Student: This site mixes greasy aromatic and methionine side chains with charged ones. How can an antibody cover the first kind while satisfying the second?
The target, a bacterial AraC/XylS-type helix-turn-helix protein: MNPRTFQRRFKKATGDSPLVYLQRFRVEMSKRMLEKGNRSIEEITFQIGYENSSSFRKVFKKYSGLSPAEYRKKF
The starting Fv: VH: QVQLVQSGAEVKKPGSSVKVSCKASGGIISNYPISWVRQAPGQGLEWMGGIFAVADVYNYAQKFQGRVTITADESTSTAYMELSSLRSEDTAVYYCARLSLRYLAFDFWGQGTLVTVSS VL: DIVMTQSPDSLAVSLGERATINCKSSQSLPSSNNNYNGPAWYQQKPGQPPKLLIYWASTRASGVPDRFSGSGSGTDFTLTISSLQAEDVAVYYCQQQLGLTSTFGQGTKVEIK

The predicted pose of the binder on its target:
């Protein structure tokens, strides 16, 4: 596998707010986990730091435009 | 429970390279970010870089950009850190550590690998 | 990158007395919620890897004695050892995580007076 550097692209996208940075980082890592692993959405929710699936879905949809389940299906 | 077991101590000459391994037991190395942190004798902790293999991403501290390569082998559950163009100031204990994305902290550490760079 | 600055560099405390270590971040850190980017604290004894003590600024890791506590918000954070024990002689580090990038304070050596 040829991992790619995360820093340059992500930093440009997140702008200024520490909270927005954290949320966008978690969503980006979640996208990658949804694409490659077979972890349940509940396992990803916990690992990435959300209290429950509702909180995770809300933030994920805000930054990706899709629910986690929709994202896994499409990608 | 997760344990991180690192390769043994190494003695290297200036200008050479070293590759330290970090094997996860009781877990899958690619499922969590793994960072490399070094500590020169009598000095503090210095983050070198990390990899999150399932996410296909990595990042390096600017100080080590161009000299460090961090990789992971999912089939053997092992992460690697390679540091090239070694100098005497690279003498340090090198740790691997697992990042908890939930805690944003390193909850498991390898035992450390002493790398001594001497002529 | 966020710089973490610890003070003091070293301190000597009598057995049973309070030890206080400060850490200041160069940017305000979210620390009002257990899921936000508050600092972590580590204990490192000679010849050993660091051990996680505190995460999210104030939450003790599993198995960490009650005498260790973390507090603070914004840019100013504190690790307190309420009653120093002999086994607490160590170097203590604060740390923050920004994405995949980690930054440590320079460390604080705690000794018995």
């Amino acid at each position: 596998m040829n991992p790619r550097t995360f820093q340059r692209r992500f930093k440009k996208a997140t702008g200024d707010s520490p909270l927005v940075y954290l949320q966008r980082f978690r969503v980006e890592m979640s996208k990658r986990m949804l694409e490659k692993g077979n972890r349940s959405i509940e396992e990803i929710t916990f690992q990435i730091g959300y209290e429950n699936s509702s909180s995770f879905r809300k933030v994920f949809k805000k930054y990706s435009g899709l629910s986690p389940a929709e994202y896994r299906k499409k990608f | 429970q997760v344990q991180l077991v690192q390769s043994g101590a190494e003695v290297k000459k200036p200008g050479s390279s070293v590759k330290v391994s970090c094997k996860a037991s009781g877990g899958i190395i690619s499922n969590y970010p793994i960072s490399w942190v070094r500590q020169a004798p009598g000095q503090g902790l210095e983050w070198m870089g990390g990899i999150f293999a399932v996410a296909d991403v990595y990042n390096y501290a600017q100080k080590f950009q161009g000299r460090v390569t961090i990789t992971a082998d999912e089939s053997t559950s092992t992460a690697y850190m390679e540091l090239s163009s070694l100098r005497s100031e690279d003498t340090a204990v090198y740790y691997c550590a697992r990042l908890s994305l939930r805690y944003l902290a390193f909850d498991f550490w390898g035992q450390g690998t002493l790398v001594t760079v001497s002529s | 990158d966020i710089v973490m600055t610890q003070s003091p560099d070293s301190l000597a405390v009598s057995l049973g007395e309070r030890a206080t270590i400060n850490c200041k971040s160069s940017q305000s850190l979210p620390s009002s919620n257990n899921n936000y980017n508050g600092p972590a604290w580590y204990q490192q004894k000679p010849g050993q890897p660091p051990k996680l003590l505190i995460y999210w600024a104030s939450t003790r890791a599993s198995g960490v004695p009650d005498r260790f506590s973390g507090s603070g918000s914004g840019t100013d954070f504190t690790l307190t050892i309420s009653s120093l024990q002999a086994e607490d002689v160590a170097v203590y580090y604060c740390q923050q995580q920004l994405g995949l990038t980690s930054t440590f304070g320079q460390g604080t050596k705690v000794e018995i007076k």

Tutor: All structures and outcomes here are model predictions, not experimental results. H: and L: mark the antibody's heavy and light chains, each numbered sequentially; unprefixed residues are the target's.

Student: Will H:Asn59→His + L:Asn33→Ile + L:Gly99→Trp let the binder engage the target more strongly?

Tutor: No, far less strongly, the prediction says, with no reliable pose. Originally H:Asn59 rests on Gln7, L:Asn33 has no lasting contact, and CDR-L3's L:Gly99 grazes Tyr21 and Phe25. Tryptophan may crowd those rings.

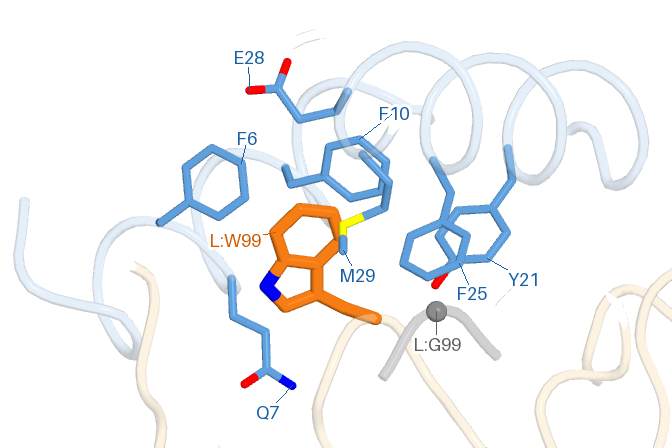
L:Gly99→Trp near Tyr21 and Phe25, with the old side chain gray, the new orange and target residues blue. The close-ups each come from a single predicted structure, whose polar contacts are dashed; a bond that most other predictions lack is treated as absent in the text.

Student: What does H:Asp56→Gly + H:Tyr58→Ile + L:Gly99→Phe do to binding?

Tutor: It sharply weakens predicted binding, leaving placement uncertain. In the starting design, CDR-H2's H:Asp56 and H:Tyr58 form backbone hydrogen bonds with Arg4. These mutations might disturb that pairing or crowd CDR-L3.

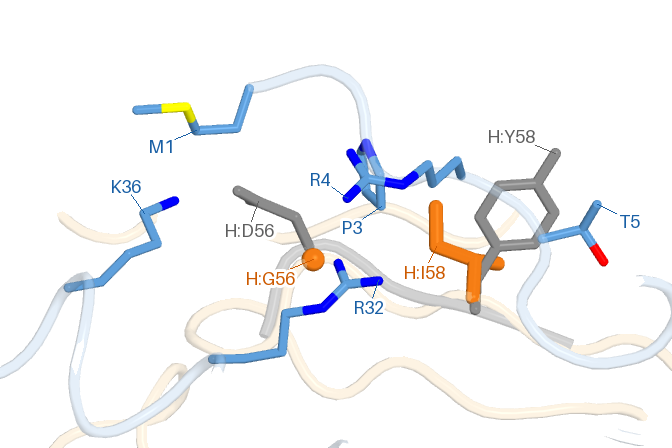
H:Tyr58→Ile and H:Asp56→Gly near Pro3 and Arg4, laid onto the earlier pose.

Student: With H:Tyr32→Gln + H:Tyr58→Ser, does the binder become less sticky?

Tutor: No, it is predicted to become stickier, and is now the running best. The binder shifts, and H:Ser58 gives up tyrosine's contacts from Pro3 to Phe6. In CDR-H1, H:Gln32 hydrogen-bonds to Gln47's backbone where tyrosine only packed, and H:Asn31 bonds to Arg39 and Gln47. These polar links may outweigh the loss.

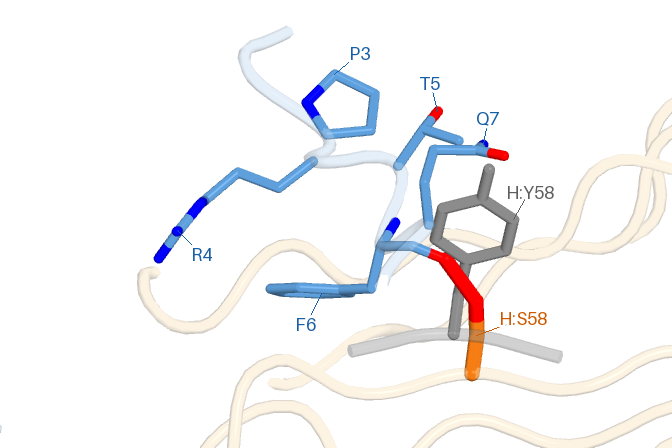
H:Tyr58→Ser beside Pro3, Arg4 and Thr5.

Student: Does the H:Asp56→Gly + L:Tyr36→Pro + L:Gly99→Phe variant hold on more tightly?

Tutor: Seemingly not; its modelled grip loosens greatly. L:Phe99 packs against Tyr21 and Phe25, and L:Pro36's backbone bonds to Arg26, but the pose moves and H:Asp56's salt bridge with Lys36 disappears. Added aromatic contact apparently cannot compensate.

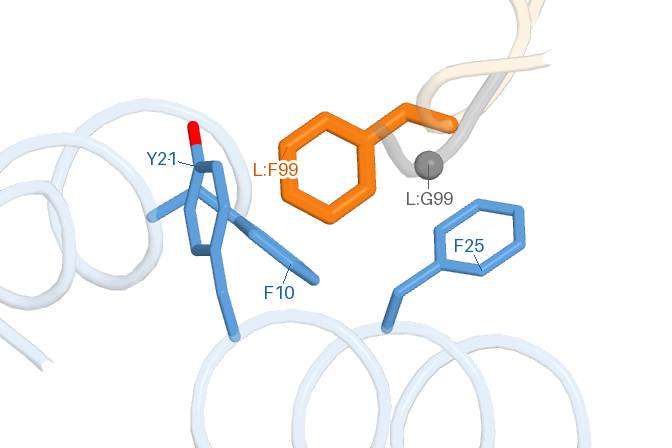
L:Gly99→Phe beside Tyr21 and Phe25.

Student: Is L:Asn37→Asp + L:Gly99→Val expected to keep, gain or lose binding?

Tutor: Likely to lose a great deal, with no dependable pose. L:Asn37 skims Pro18 and Leu22, unpromising neighbors for a charge, and even valine may be too much at L:99.

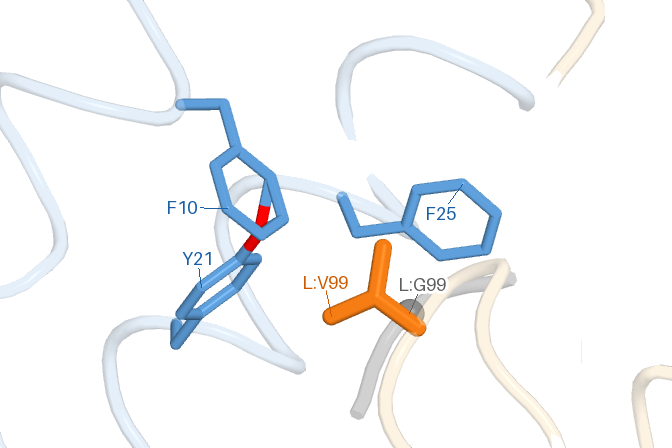
L:Gly99→Val near Phe10, Tyr21 and Phe25.

Student: Will H:Ser58→Ile + L:Tyr36→Pro + L:Leu100→Glu make engagement stronger?

Tutor: No, weaker in the prediction. H:Ile58 reaches Pro3 and L:Pro36 bonds to Arg26, but H:Gln32 loses Gln47. Leucine's packing on Phe25 gives way to glutamate against Phe6, plausibly a poor home for a carboxylate.

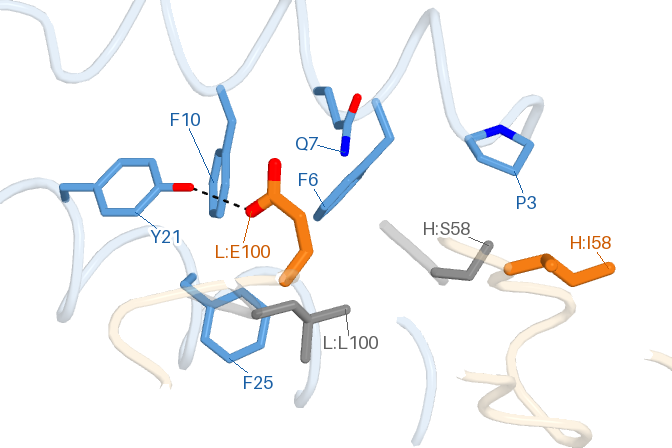
L:Leu100→Glu and H:Ser58→Ile with Phe6, Phe25 and Pro3.

Student: What does H:Ala55→Asp + L:Tyr36→Asn + L:Leu98→Ile do?

Tutor: It strengthens predicted binding and becomes the running best. H:Asp55 adds a salt bridge to alanine's packing on Arg32. Where tyrosine only brushed Leu22, CDR-L1's L:Asn36 hydrogen-bonds to Arg26, Gly49 and Glu51. L:Ile98 keeps leucine's contact with Tyr21. The pose shifts and H:Gln32 loses its bond, but the new polar pairings probably repay that.

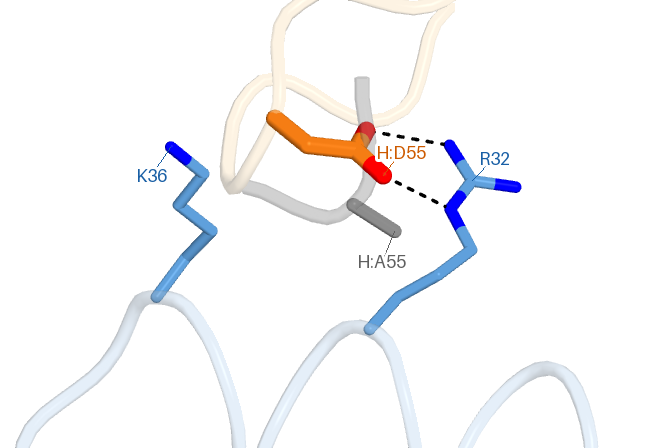
H:Ala55→Asp by Arg32 and Lys36, with the old binder laid onto the new pose.

Student: Does H:Asp55→Glu + L:Gly99→Leu make it less sticky?

Tutor: Yes, far less by prediction, with no trustworthy pose. Glutamate keeps the charge but may overreach Arg32, while leucine again puts bulk where glycine sits.

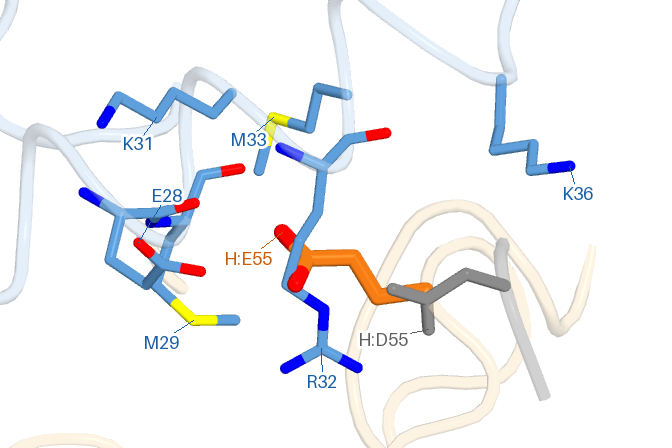
H:Asp55→Glu near Arg32, laid onto the earlier pose.

Student: Does H:Arg102→Tyr + L:Pro30→Val + L:Asn36→Arg hold on more tightly?

Tutor: Seemingly not; the computed grip is far looser and the pose unresolved. CDR-H3's H:Arg102 hydrogen-bonds to the backbones of Phe46, Gln47 and Tyr50 and salt-bridges Glu51, a combination tyrosine cannot match. L:Pro30's packing and L:Asn36's bonds are also at stake.

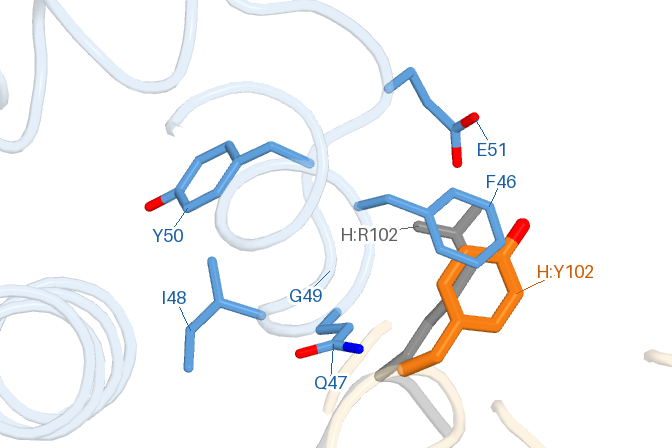
H:Arg102→Tyr near Phe46, Tyr50 and Glu51, laid onto the earlier pose.

Student: Should H:Asn31→Arg + L:Pro30→Ala keep, gain or lose binding?

Tutor: It is likely to lose heavily, and no clear pose emerges. H:Asn31's backbone bonds to Arg39, which could repel another arginine. Alanine offers less than proline to Pro18, Leu19 and Leu22.

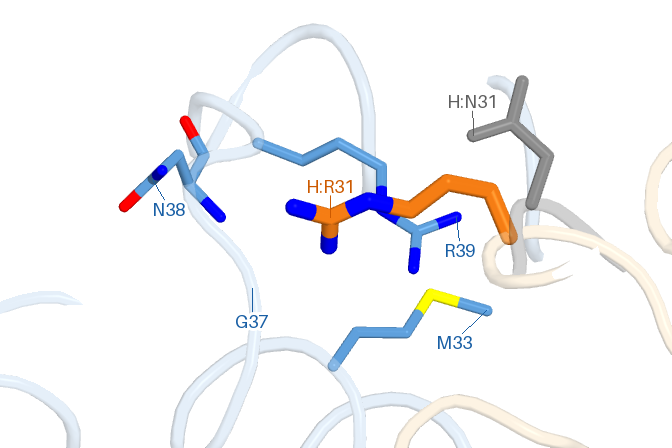
H:Asn31→Arg near Arg39, laid onto the earlier pose.

Student: Will H:Arg102→His + L:Pro30→Leu engage more strongly?

Tutor: No, much less strongly in the model, without a settled pose. Histidine is shorter and mostly neutral, so probably misses Glu51. Leucine stays greasy but lacks proline's loop-stiffening ring.

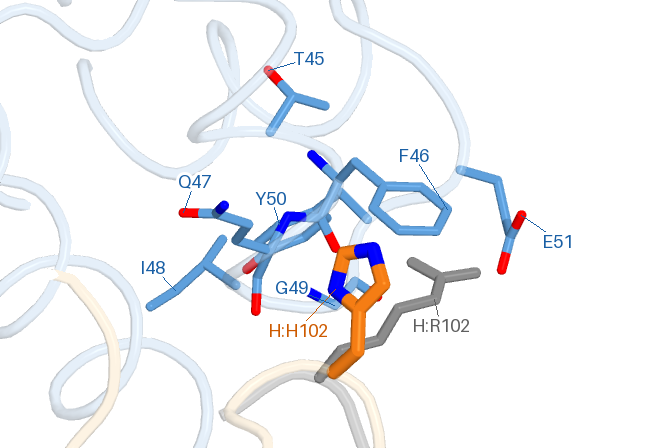
H:Arg102→His near Phe46 and Glu51, laid onto the earlier pose.

Student: What does H:Arg102→Lys + L:Gly99→Phe do to binding?

Tutor: It greatly weakens predicted binding, and placement is doubtful. Lysine keeps the charge without arginine's spread of hydrogen-bond donors. Yet L:Phe99 also appears in earlier large losses, so lysine's share is unknown.

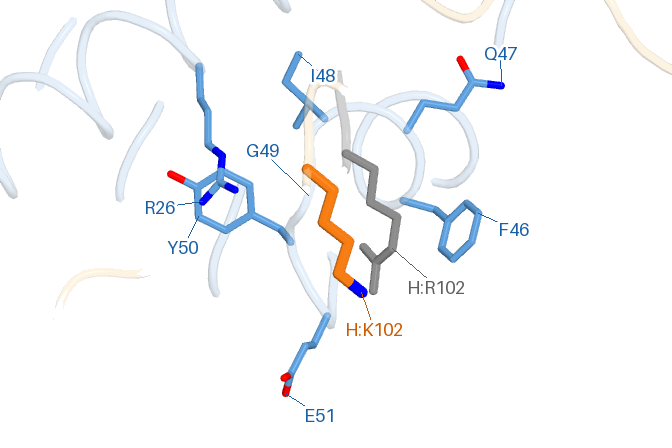
H:Arg102→Lys near Phe46, Tyr50 and Glu51.

Student: With H:Val54→Tyr + L:Leu100→Phe, is the binder less sticky?

Tutor: Yes, much less, as modelled. H:Tyr54 still touches Lys36, while L:Phe100 keeps Phe25 and trades Met29 for Phe6. The larger rings may displace the binder, since H:Asn31 loses Arg39 and H:Phe52 loses Met33.

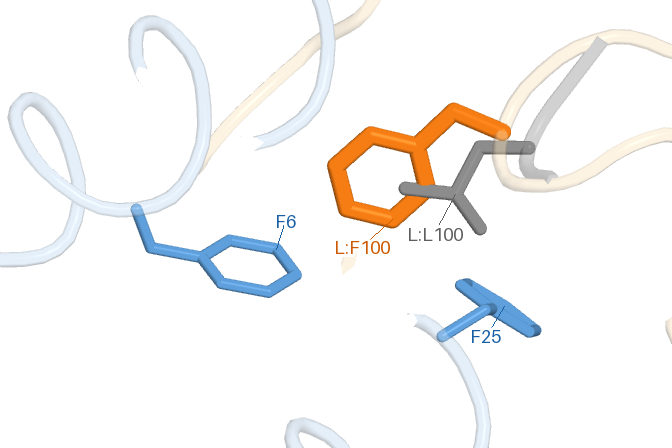
L:Leu100→Phe by Phe6 and Phe25, with the old binder laid onto the new pose.

Student: Does H:Ser30→Thr + H:Arg102→Pro + L:Asn36→Gln hold on more tightly?

Tutor: Seemingly not; the predicted grip slackens drastically, with no credible pose. Proline lacks both arginine's charge and a backbone NH, and glutamine may overshoot L:Asn36's partners. Threonine could in principle keep H:Ser30's backbone bond to Arg39.

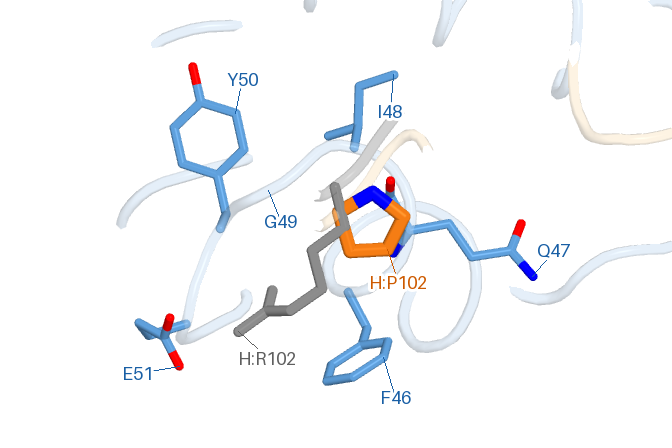
H:Arg102→Pro near Gln47 and Glu51, laid onto the earlier pose.

Student: Is H:Val54→Tyr + H:Arg102→Gly expected to keep, gain or lose binding?

Tutor: Likely to lose substantially. H:Tyr54 gains Arg32 packing and a hydrogen bond to Glu35, but H:Gly102 retains only the backbone bond to Gln47. That suggests arginine's side chain matters, though H:Tyr54 may contribute to the loss.

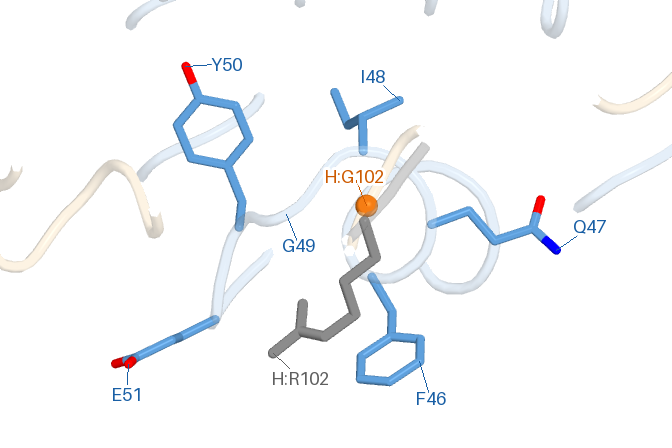
H:Arg102→Gly beside Gln47 and Glu51.

Student: Will H:Phe52→Trp + H:Arg102→Tyr + L:Asn35→Asp strengthen engagement?

Tutor: No, it is computed to be far weaker, with no firm pose. Tryptophan may overfill H:Phe52's place against Met29, Arg32 and Met33. Aspartate might suit Arg26, which L:Asn35's backbone binds, but H:Arg102's network is again sacrificed.

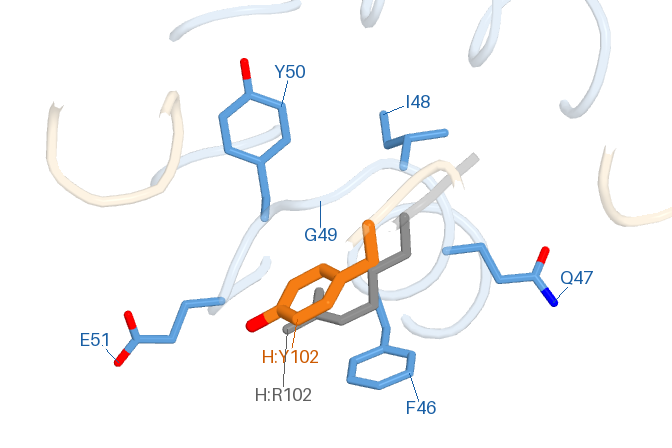
H:Arg102→Tyr near Phe46, Gly49 and Glu51.

Student: What does H:Phe52→Asn + L:Leu29→Phe + L:Pro30→Ile do?

Tutor: It severely weakens predicted binding, leaving the pose undetermined. Small, polar asparagine is poor cover for two methionines. L:Leu29 only grazes Pro18, but changing it alongside L:Pro30 could reshape CDR-L1.

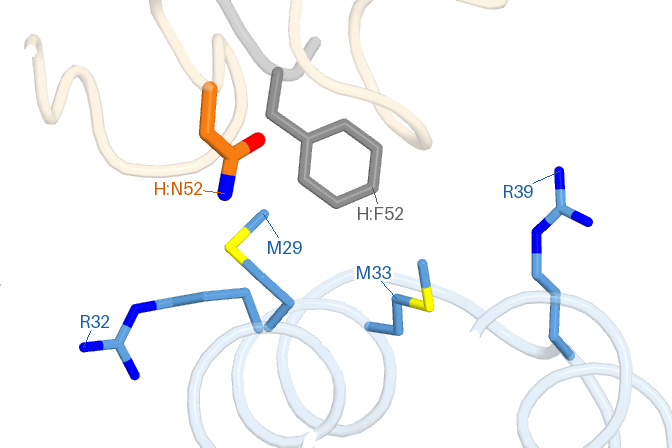
H:Phe52→Asn near Met29, Arg32 and Met33.

Student: Which design is best overall?

Tutor: The one carrying H:Tyr32→Gln + H:Ala55→Asp + H:Tyr58→Ser + L:Tyr36→Asn + L:Leu98→Ile. It is predicted to bind far better than the start, with a confidently modelled interface.
Its sequence: VH: QVQLVQSGAEVKKPGSSVKVSCKASGGIISNQPISWVRQAPGQGLEWMGGIFAVDDVSNYAQKFQGRVTITADESTSTAYMELSSLRSEDTAVYYCARLSLRYLAFDFWGQGTLVTVSS VL: DIVMTQSPDSLAVSLGERATINCKSSQSLPSSNNNNNGPAWYQQKPGQPPKLLIYWASTRASGVPDRFSGSGSGTDFTLTISSLQAEDVAVYYCQQQIGLTSTFGQGTKVEIK

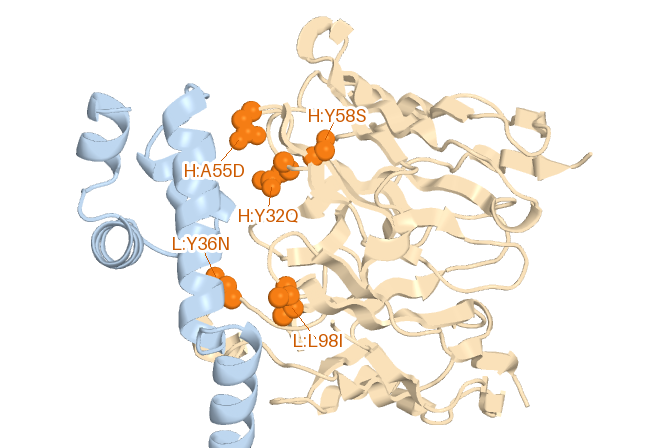
The whole final complex, target pale blue and binder pale orange, with side chains that differ from the start as orange spheres.

Student: So what does this target want?

Tutor: The predictions favor moderate hydrophobic shapes on the greasy surface: H:Phe52 on Met29 and Met33, H:Leu101 and L:Leu100 on Phe25 and Met29, L:Ile98 on Tyr21, and L:Pro30 on Pro18, Leu19 and Leu22. Around these they favor matched polar partners: H:Arg102 for Glu51 and the nearby backbone, H:Asp55 for Arg32, L:Asn36 for Gly49 and Glu51, and backbone bonds to Arg26 and Arg39.

They disfavor replacing H:Arg102 or L:Pro30, any tested side chain in place of L:Gly99, tyrosine at H:54, and charge or extra bulk at L:100. Since mutations always come in groups, each of these preferences is an inference.